# Reading mutations in a minibinder against 5-hydroxyisourate hydrolase

The surface this binder covers on 5-hydroxyisourate hydrolase, here from a teleost fish, spans an N-terminal helix, a patch of strands with their neighbouring loops, and the C-terminal tail. The binder is a helical miniprotein of 90 residues. All structures and binding effects described here are computed predictions rather than measurements.

Target sequence: MSASRLRQLKSQILPDNKLTAMAGSPSPLTTHVLNTAMGVPGSNMALSLYQQDPSTNTWNLITTGTTNDDGRCPGLIAKESFTSGVYKMHFETAQYWASLGETCFYPYVEIVFTINDPGQKYHIPLLLSRFSYSTYRGS

Starting binder sequence: HHRFSDLERAIFGMIRRLRLRLLHALRVKGNAELAYRVYRLVRETVEDQYDGLSPEAVRRIERMFDRLERMIERGDRRIERDRRTGRRRQ

Folding the sequences together gives this model.
């Protein structure tokens, strides 16, 4: 019996992120949806970005989009529009799982965060399964 | 004591928590392919962010990921051995 199953898998999972790294350099805010239950990018997931109006506490829609085949959503916000304040990223997680024939405990997921220095770069990924999610701040 | 930024320390913490998820895939689900896929996805995402990290932080992150890969390889060998033993009951 072959003991090289993992080696075969390593050779089949080729990194294609080299092109993505070169292409994505100007955006100050990025995300990446990772389907940790299946070990694949969370492709074709609908999401929305909002910024809170500090005087009214209402959410102003900035962008809507869908994740691409790599689980990313380029162009969330232009550098010129990226100001300090409170932001919310809304992910349609149940719709994503339903498109795969599965249910999700979370009808949607929202990640709310504060930007104090809009001159820096922020990466806010979503690591998702049907019953759990996590995020972290990268750059 | 090494000084790492809050951002760098958050990435270290995320990788430590990733280890627990990978162990669950290996030990509870018996699925090394899932563990490797999750590990690669997370490693690639972090690698895209290296430009914003100190060289010392990058070296530490690479060592952490290398340890995770070796853990997955050991878990895969254990899973394969258990499958061979289970198949010989006929």
């Amino acid at each position: 019996m072959s003991a090289s199953r993992l080696r075969q898998l390593k050779s089949q999972i080729l990194p294609d992120n080299k092109l993505t790294a070169m292409a994505g350099s100007p955006s100050p805010l990025t995300t990446h949806v990772l389907n940790t239950a299946m070990g694949v990018p969370g492709s074709n997931m609908a999401l929305s970005l909002y910024q809170q109006d500090p005087s009214t506490n209402t959410w102003n829609l900035i962008t809507t989009g869908t994740t691409n085949d790599d689980g990313r959503c380029p162009g969330l916000i232009a550098k010129e529009s990226f100001t300090s304040g409170v932001y919310k990223m809304h992910f349609e997680t149940a719709q994503y799982w339903a498109s795969l024939g599965e249910t999700c405990f979370y009808p949607y997921v929202e990640i709310v965060f504060t930007i104090n220095d809009p001159g820096q770069k922020y990466h806010i990924p979503l690591l998702l399964s049907r019953f759990s999610y996590s995020t972290y701040r990268g750059s | 004591h090494h000084r790492f930024s809050d951002l760098e320390r958050a990435i270290f913490g995320m990788i430590r928590r990733l280890r627990l998820r990978l162990l669950h895939a290996l030990r509870v689900k018996g699925n090394a392919e899932l563990a490797y896929r999750v590990y690669r996805l997370v490693r690639e995402t972090v690698e895209d962010q290296y430009d914003g990290l100190s060289p010392e932080a990058v070296r530490r992150i690479e060592r952490m990921f290398d340890r995770l890969e070796r853990m997955i390889e050991r878990g895969d060998r254990r899973i394969e051995r258990d499958r061979r033993t289970g198949r010989r009951r006929q």

Each step makes one mutation in the parent sequence, meaning the best design so far, and is judged against it.

## Step 1: Alanine in place of Leu34

With alanine in place of Leu34, in the binder's second helix, the predicted interface is likely worse than that of the parent sequence. Alanine suits a helix but offers much less nonpolar surface than leucine. Neither design can be placed reliably on the target, so no particular contact can be blamed.

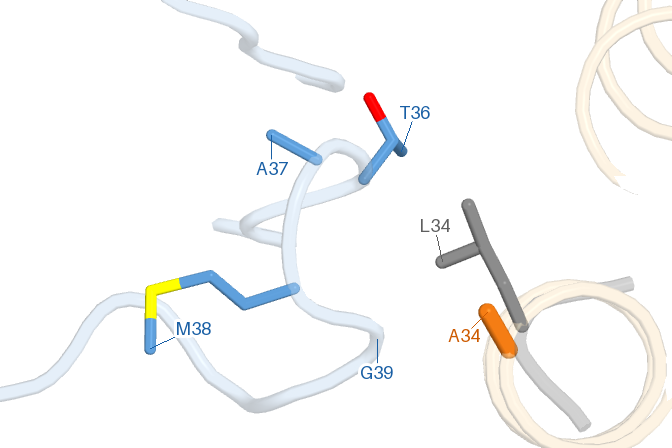
Alanine in place of Leu34, with the old side chain gray, the new one orange, and target residues Thr36, Ala37, Met38 and Gly39 blue. The close-ups each come from a single predicted structure, whose polar contacts are dashed; the description keeps to bonds found in a majority of the models.

## Step 2: Alanine in place of Leu41

The variant with alanine in place of Leu41 is predicted to bind worse. This mutation trims another leucine, two turns further along the binder's second helix. Lost hydrophobic surface is a possible cause, but the binding geometry is uncertain both before and after.

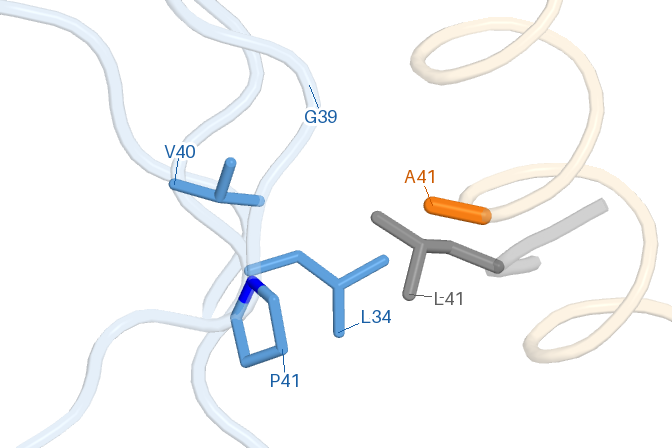
Alanine in place of Leu41, shown with target residues Leu34, Gly39, Val40 and Pro41.

## Step 3: Alanine in place of Asp48

Predicted affinity decreases with alanine in place of Asp48, also in the binder's second helix. Alanine generally favors a helix more than aspartate does, so helix propensity alone would have suggested the opposite. Neither model is firm enough to show what the lost negative charge contributes.

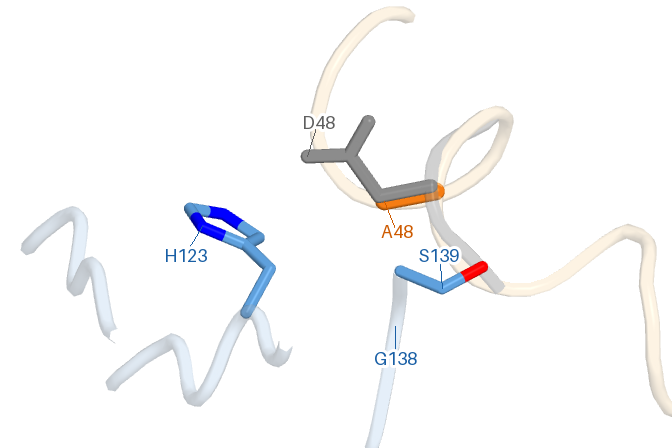
Alanine in place of Asp48, with the old binder laid onto the new pose and target residues His123, Gly138 and Ser139.

## Step 4: Lysine in place of Leu41

Lysine in place of the binder's Leu41 is expected to harm binding. Lysine retains a long side chain but ends in a charge, and there are no dependable contacts to compare. Since alanine also loses here, a reasonable inference is that the position needs both bulk and nonpolar character.

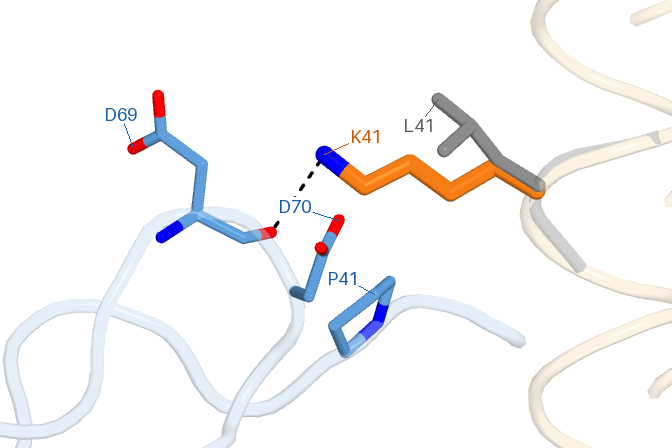
Lysine in place of Leu41, with the old binder overlaid on the new pose and target residues Pro41, Asp69 and Asp70.

## Step 5: Lysine in place of Val38

The modelled interface with lysine in place of Val38 is likely poorer than the parent's. A compact hydrophobic residue in the binder's second helix becomes long and charged, which would be costly in a buried site. With the docking unresolved for both designs, that remains a conjecture.

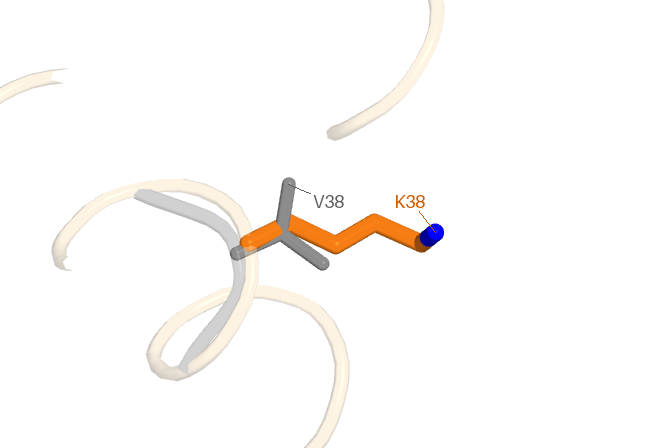
Lysine in place of Val38, with the old binder laid onto the new pose and no target residue near enough to draw.

## Step 6: Lysine in place of Ile79

With lysine in place of Ile79, in its third helix, the design is computed to bind less well. Isoleucines often help hold helical bundles together, so the cost could lie in the binder's own fold. Neither version settles convincingly on the target, and contacts offer no explanation.

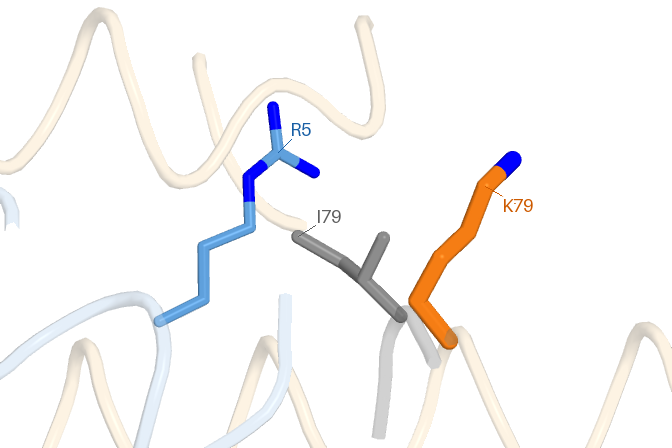
Lysine in place of Ile79, shown with target residue Arg5.

## Step 7: Tyrosine in place of Gln49

Expected affinity falls with tyrosine in place of Gln49, late in the binder's second helix. Both side chains can form hydrogen bonds, but tyrosine is larger and more rigid. The binder's placement is too doubtful in either case to tell whether that difference is responsible.

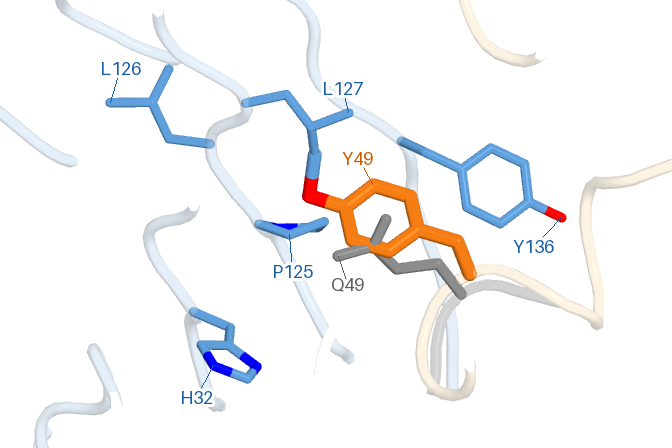
Tyrosine in place of Gln49, with the old binder overlaid on the new pose and target residues His32, Pro125, Leu126, Leu127 and Tyr136.

## Step 8: Glutamine in place of Asp48

Glutamine in place of the binder's Asp48 is predicted to be detrimental. The side chain stays polar but loses its charge. Taken with the alanine result, this suggests that the carboxylate itself matters, although these uncertain models cannot identify a partner for it.

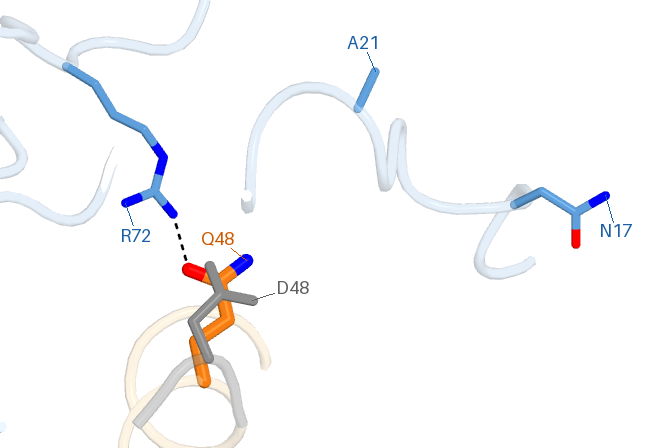
Glutamine in place of Asp48, shown with target residues Asn17, Ala21 and Arg72.

## Step 9: Histidine in place of Gly52

Histidine in place of Gly52 gives a computed interface that likely falls short of the parent's. This glycine lies toward the end of the binder's second helix, where its backbone freedom may help the chain turn. No trustworthy contacts are available to explain the result.

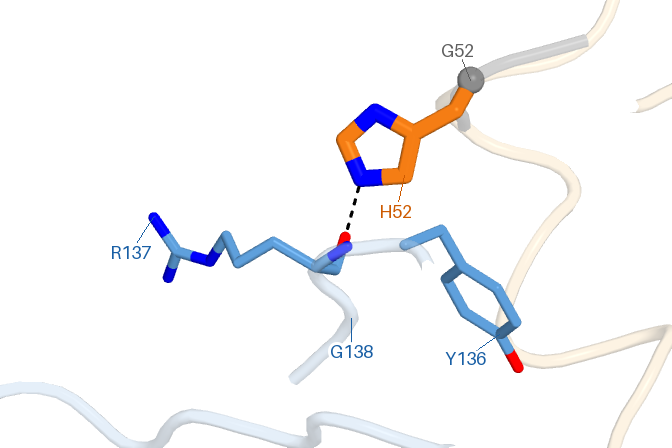
Histidine in place of Gly52, with the old binder laid onto the new pose and target residues Tyr136, Arg137 and Gly138.

## Step 10: Leucine in place of Arg37

The variant with leucine in place of Arg37 is modelled as a weaker binder. Its second helix trades a positive charge for a hydrophobic group, and neither design has a well-defined position on the target to show why this hurts. The starting design remains the parent sequence.

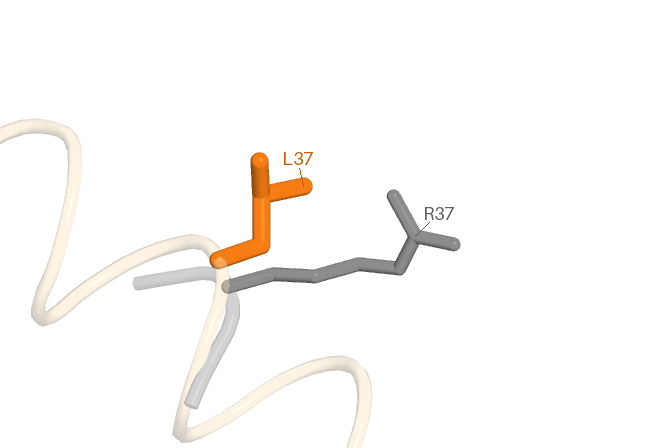
Leucine in place of Arg37, with the old binder overlaid on the new pose and no target residue close enough to show.

## Step 11: Threonine in place of Leu7

Predicted affinity increases greatly with threonine in place of Leu7, in the binder's first helix. With leucine, the complex has no reliable arrangement. With threonine it has one, in which Thr7 hydrogen-bonds to the target's Arg137 and rests against both that residue and Gly138.

This stretch of the target's tail offers polar groups and little to enclose a leucine. A small side chain bearing a hydroxyl plausibly suits it better, and because hydrogen bonds are directional, it may also help fix the binder's orientation. Thr7 is carried forward in the new parent sequence.

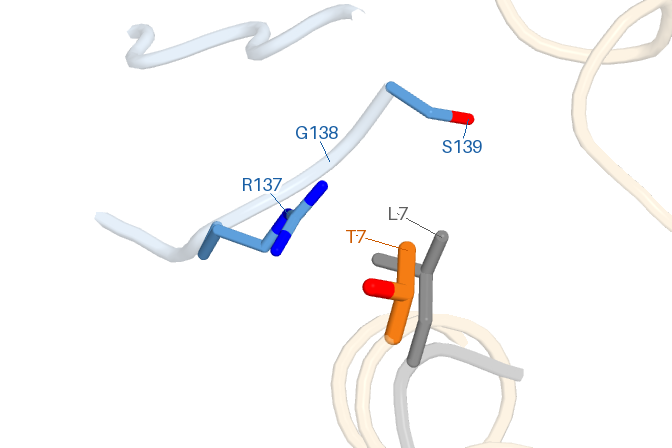
Threonine in place of Leu7, shown with target residues Arg137, Gly138 and Ser139.

## Step 12: Arginine in place of Glu44

Arginine in place of Glu44, in the binder's second helix, is predicted to benefit binding. The glutamate only grazes the target's Lys18 and Arg72, whereas the arginine forms a salt bridge with the target's Asp70.

Positive neighbours might seem to call for an acidic residue, but the glutamate hardly engages them. The gain probably comes from a longer side chain reaching an opposite charge. Arg44 joins Thr7 in the parent sequence.

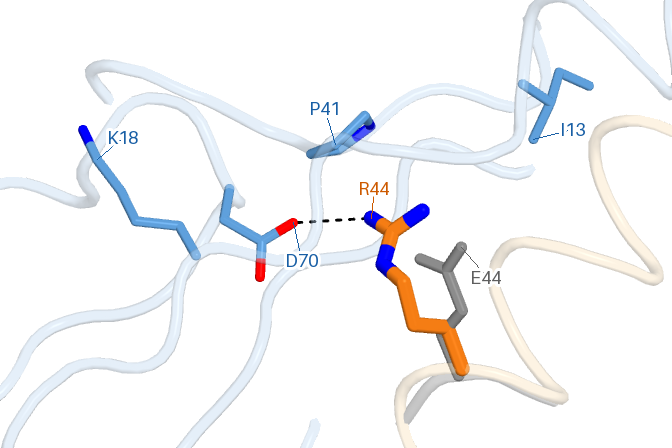
Arginine in place of Glu44, shown with target residues Ile13, Lys18, Pro41 and Asp70.

## Step 13: Phenylalanine in place of Val46

With phenylalanine in place of Val46, in the binder's second helix, the predicted interface is likely far worse than the parent's. Valine just brushes the target's Tyr136, and phenylalanine packs against it. New packing also appears between binder Met14 and target Leu127, and between binder Thr45 and target Leu34.

However, binder Thr7 loses its hydrogen bond to target Arg137. The bulky ring may disturb the fit along the target's tail, at a cost the added packing cannot repay. Val46 stays.

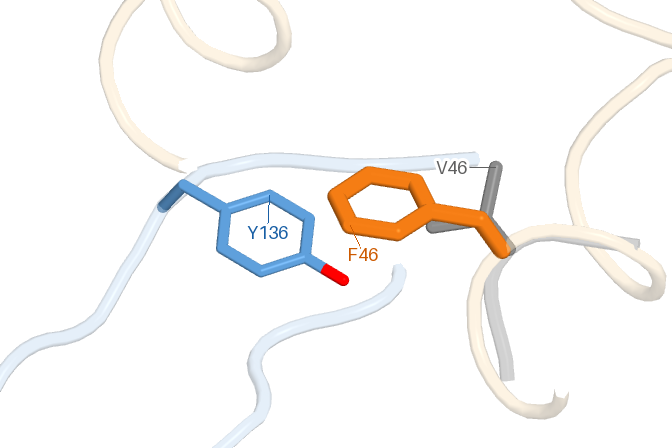
Phenylalanine in place of Val46, shown with target residue Tyr136.

## Step 14: Proline in place of Arg40

The variant with proline in place of Arg40 is expected to bind far worse. Either residue lies against the target's Ile13, so the contact changes are elsewhere. Binder Glu33 comes away from target Leu9, binder Tyr36 leaves target Lys10 and Ile13, and binder Arg44 ends up near the like charge of target Arg72.

Proline lacks the backbone amide hydrogen that a regular helix needs. In the middle of the second helix, it probably distorts the segment facing the target's N-terminal helix. Arg40 is retained.

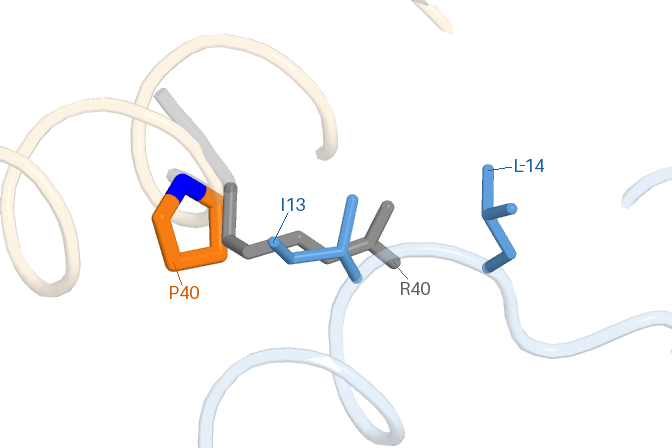
Proline in place of Arg40, shown with target residues Ile13 and Leu14.

## Step 15: Methionine in place of Gln49

Computed affinity drops sharply with methionine in place of the binder's Gln49. Glutamine packs against the target's His123 and Ser139, and hydrogen-bonds to Tyr136 and the backbone of Ser139. Methionine instead nestles among the target's Leu34, Pro125, Leu127 and Tyr136, with a backbone hydrogen bond to Tyr136.

The binder also shifts: its Thr7 loses the bond to target Arg137 and the contact with Gly138, and its Ile11 parts from target Tyr136. Since tyrosine also fares worse here, in the starting background, glutamine's amide seems particularly suited to holding the tail. Gln49 stays.

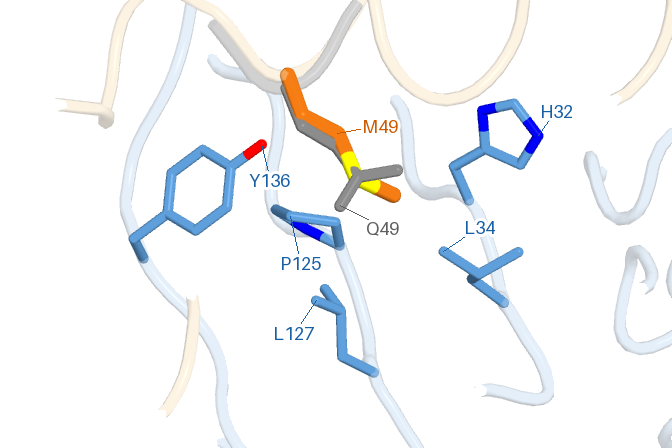
Methionine in place of Gln49, with the old binder laid onto the new pose and target residues His32, Leu34, Pro125, Leu127 and Tyr136.

## Step 16: Histidine in place of Arg21

Histidine in place of Arg21, in the binder's first helix, is predicted to be of little consequence. Arginine packs against the target's Thr36 and hydrogen-bonds to it. Histidine keeps the packing and bonds to that residue's backbone, so the two apparently do similar work. The parent sequence keeps Arg21.

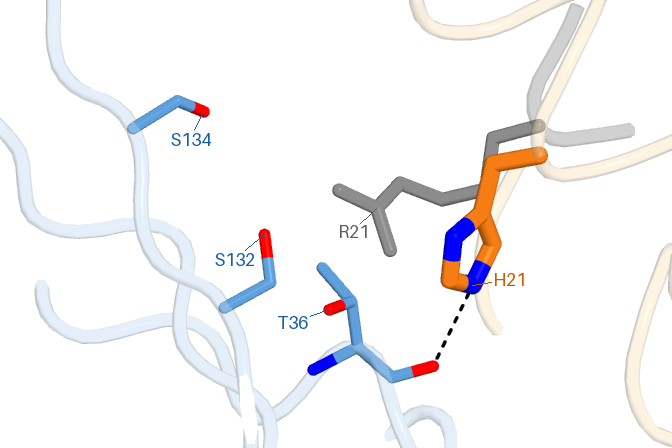
Histidine in place of Arg21, shown with target residues Thr36, Ser132 and Ser134.

## Step 17: Aspartate in place of Thr45

The modelled interface with aspartate in place of Thr45 is likely far better than the parent's. From the binder's second helix, threonine hydrogen-bonds to the target's His32 and His123 and leans on His32. Aspartate preserves these interactions, adding a hydrogen bond to target Tyr136 and packing against target Leu34.

A carboxylate can accept hydrogen bonds from several directions, and histidine and tyrosine can both donate them. That match probably explains the gain. Asp45 is carried forward with Thr7 and Arg44.

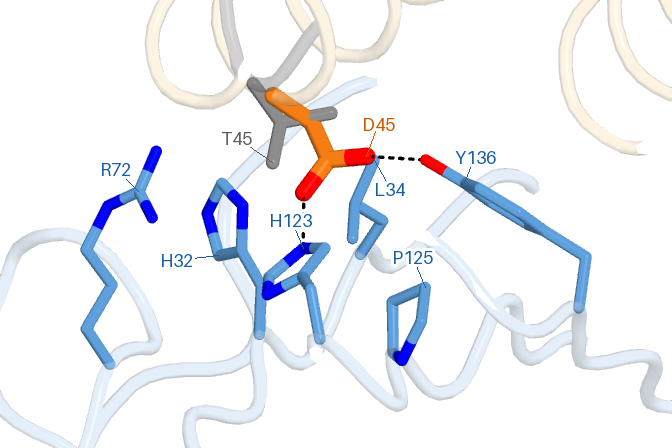
Aspartate in place of Thr45, shown with target residues His32, Leu34, Arg72, His123, Pro125 and Tyr136.

## Step 18: Lysine in place of Glu69

With lysine in place of Glu69, in its third helix, the design is predicted to bind about as well as before. Glutamate forms a salt bridge with the target's Lys10, while lysine finds no lasting partner. The binder shifts, its Glu33 losing contact with target Leu9 and its Tyr36 with target Leu6 and Leu9.

The contacts do not explain why these losses cost so little, though this edge of the interface may tolerate rearrangement. Glu69 is retained.

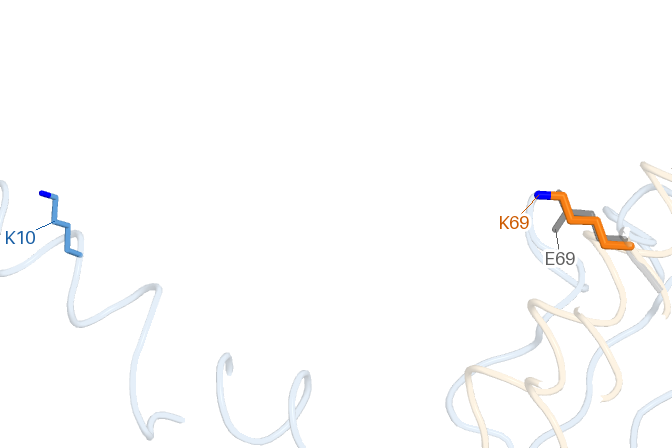
Lysine in place of Glu69, shown with target residue Lys10.

## The resulting design

The best design of the series has threonine in place of Leu7, arginine in place of Glu44 and aspartate in place of Thr45. It is predicted to bind far better than the starting sequence, and its interface is modelled with confidence.

Final binder sequence: HHRFSDTERAIFGMIRRLRLRLLHALRVKGNAELAYRVYRLVRRDVEDQYDGLSPEAVRRIERMFDRLERMIERGDRRIERDRRTGRRRQ

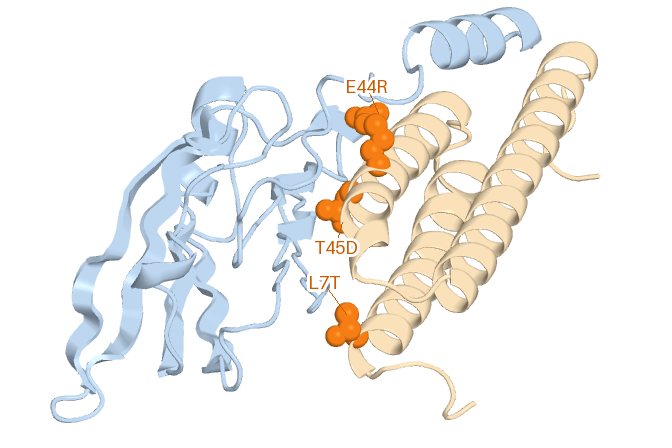
The whole final complex, with the target pale blue, the binder pale orange and the side chains that differ from the start as orange spheres.

## What this target wants from a binder

The predictions favor well-fitted polar side chains at the target's tail and nearby histidines. Binder position 7 suits a small hydroxyl-bearing residue facing target Arg137. Position 45 suits a carboxylate among target His32, His123 and Tyr136, and position 49 an amide reaching target Tyr136 and Ser139.

Nonpolar packing accompanies these bonds in the final model. Binder Ile11 and Met14 cover target Tyr136, while binder Leu34, Val38, Leu41 and Val42 lie along the target segment from Leu34 to Pro41. Binder Asp48 pairs with target Arg72, which may explain why its neutral replacements lose. Arginine is favored over glutamate at position 44, although its salt bridge to target Asp70 is not among the final model's contacts. There is more latitude at position 21, which accepts histidine, and at position 69, which tolerates charge reversal.

The predictions argue against shrinking or charging the hydrophobic residues tested, replacing Arg37 with leucine or Gly52 with histidine, and putting proline in the middle of the second helix. They also strongly disfavor phenylalanine at position 46 and methionine at position 49, where new hydrophobic packing comes with lost hydrogen bonding to the target's tail.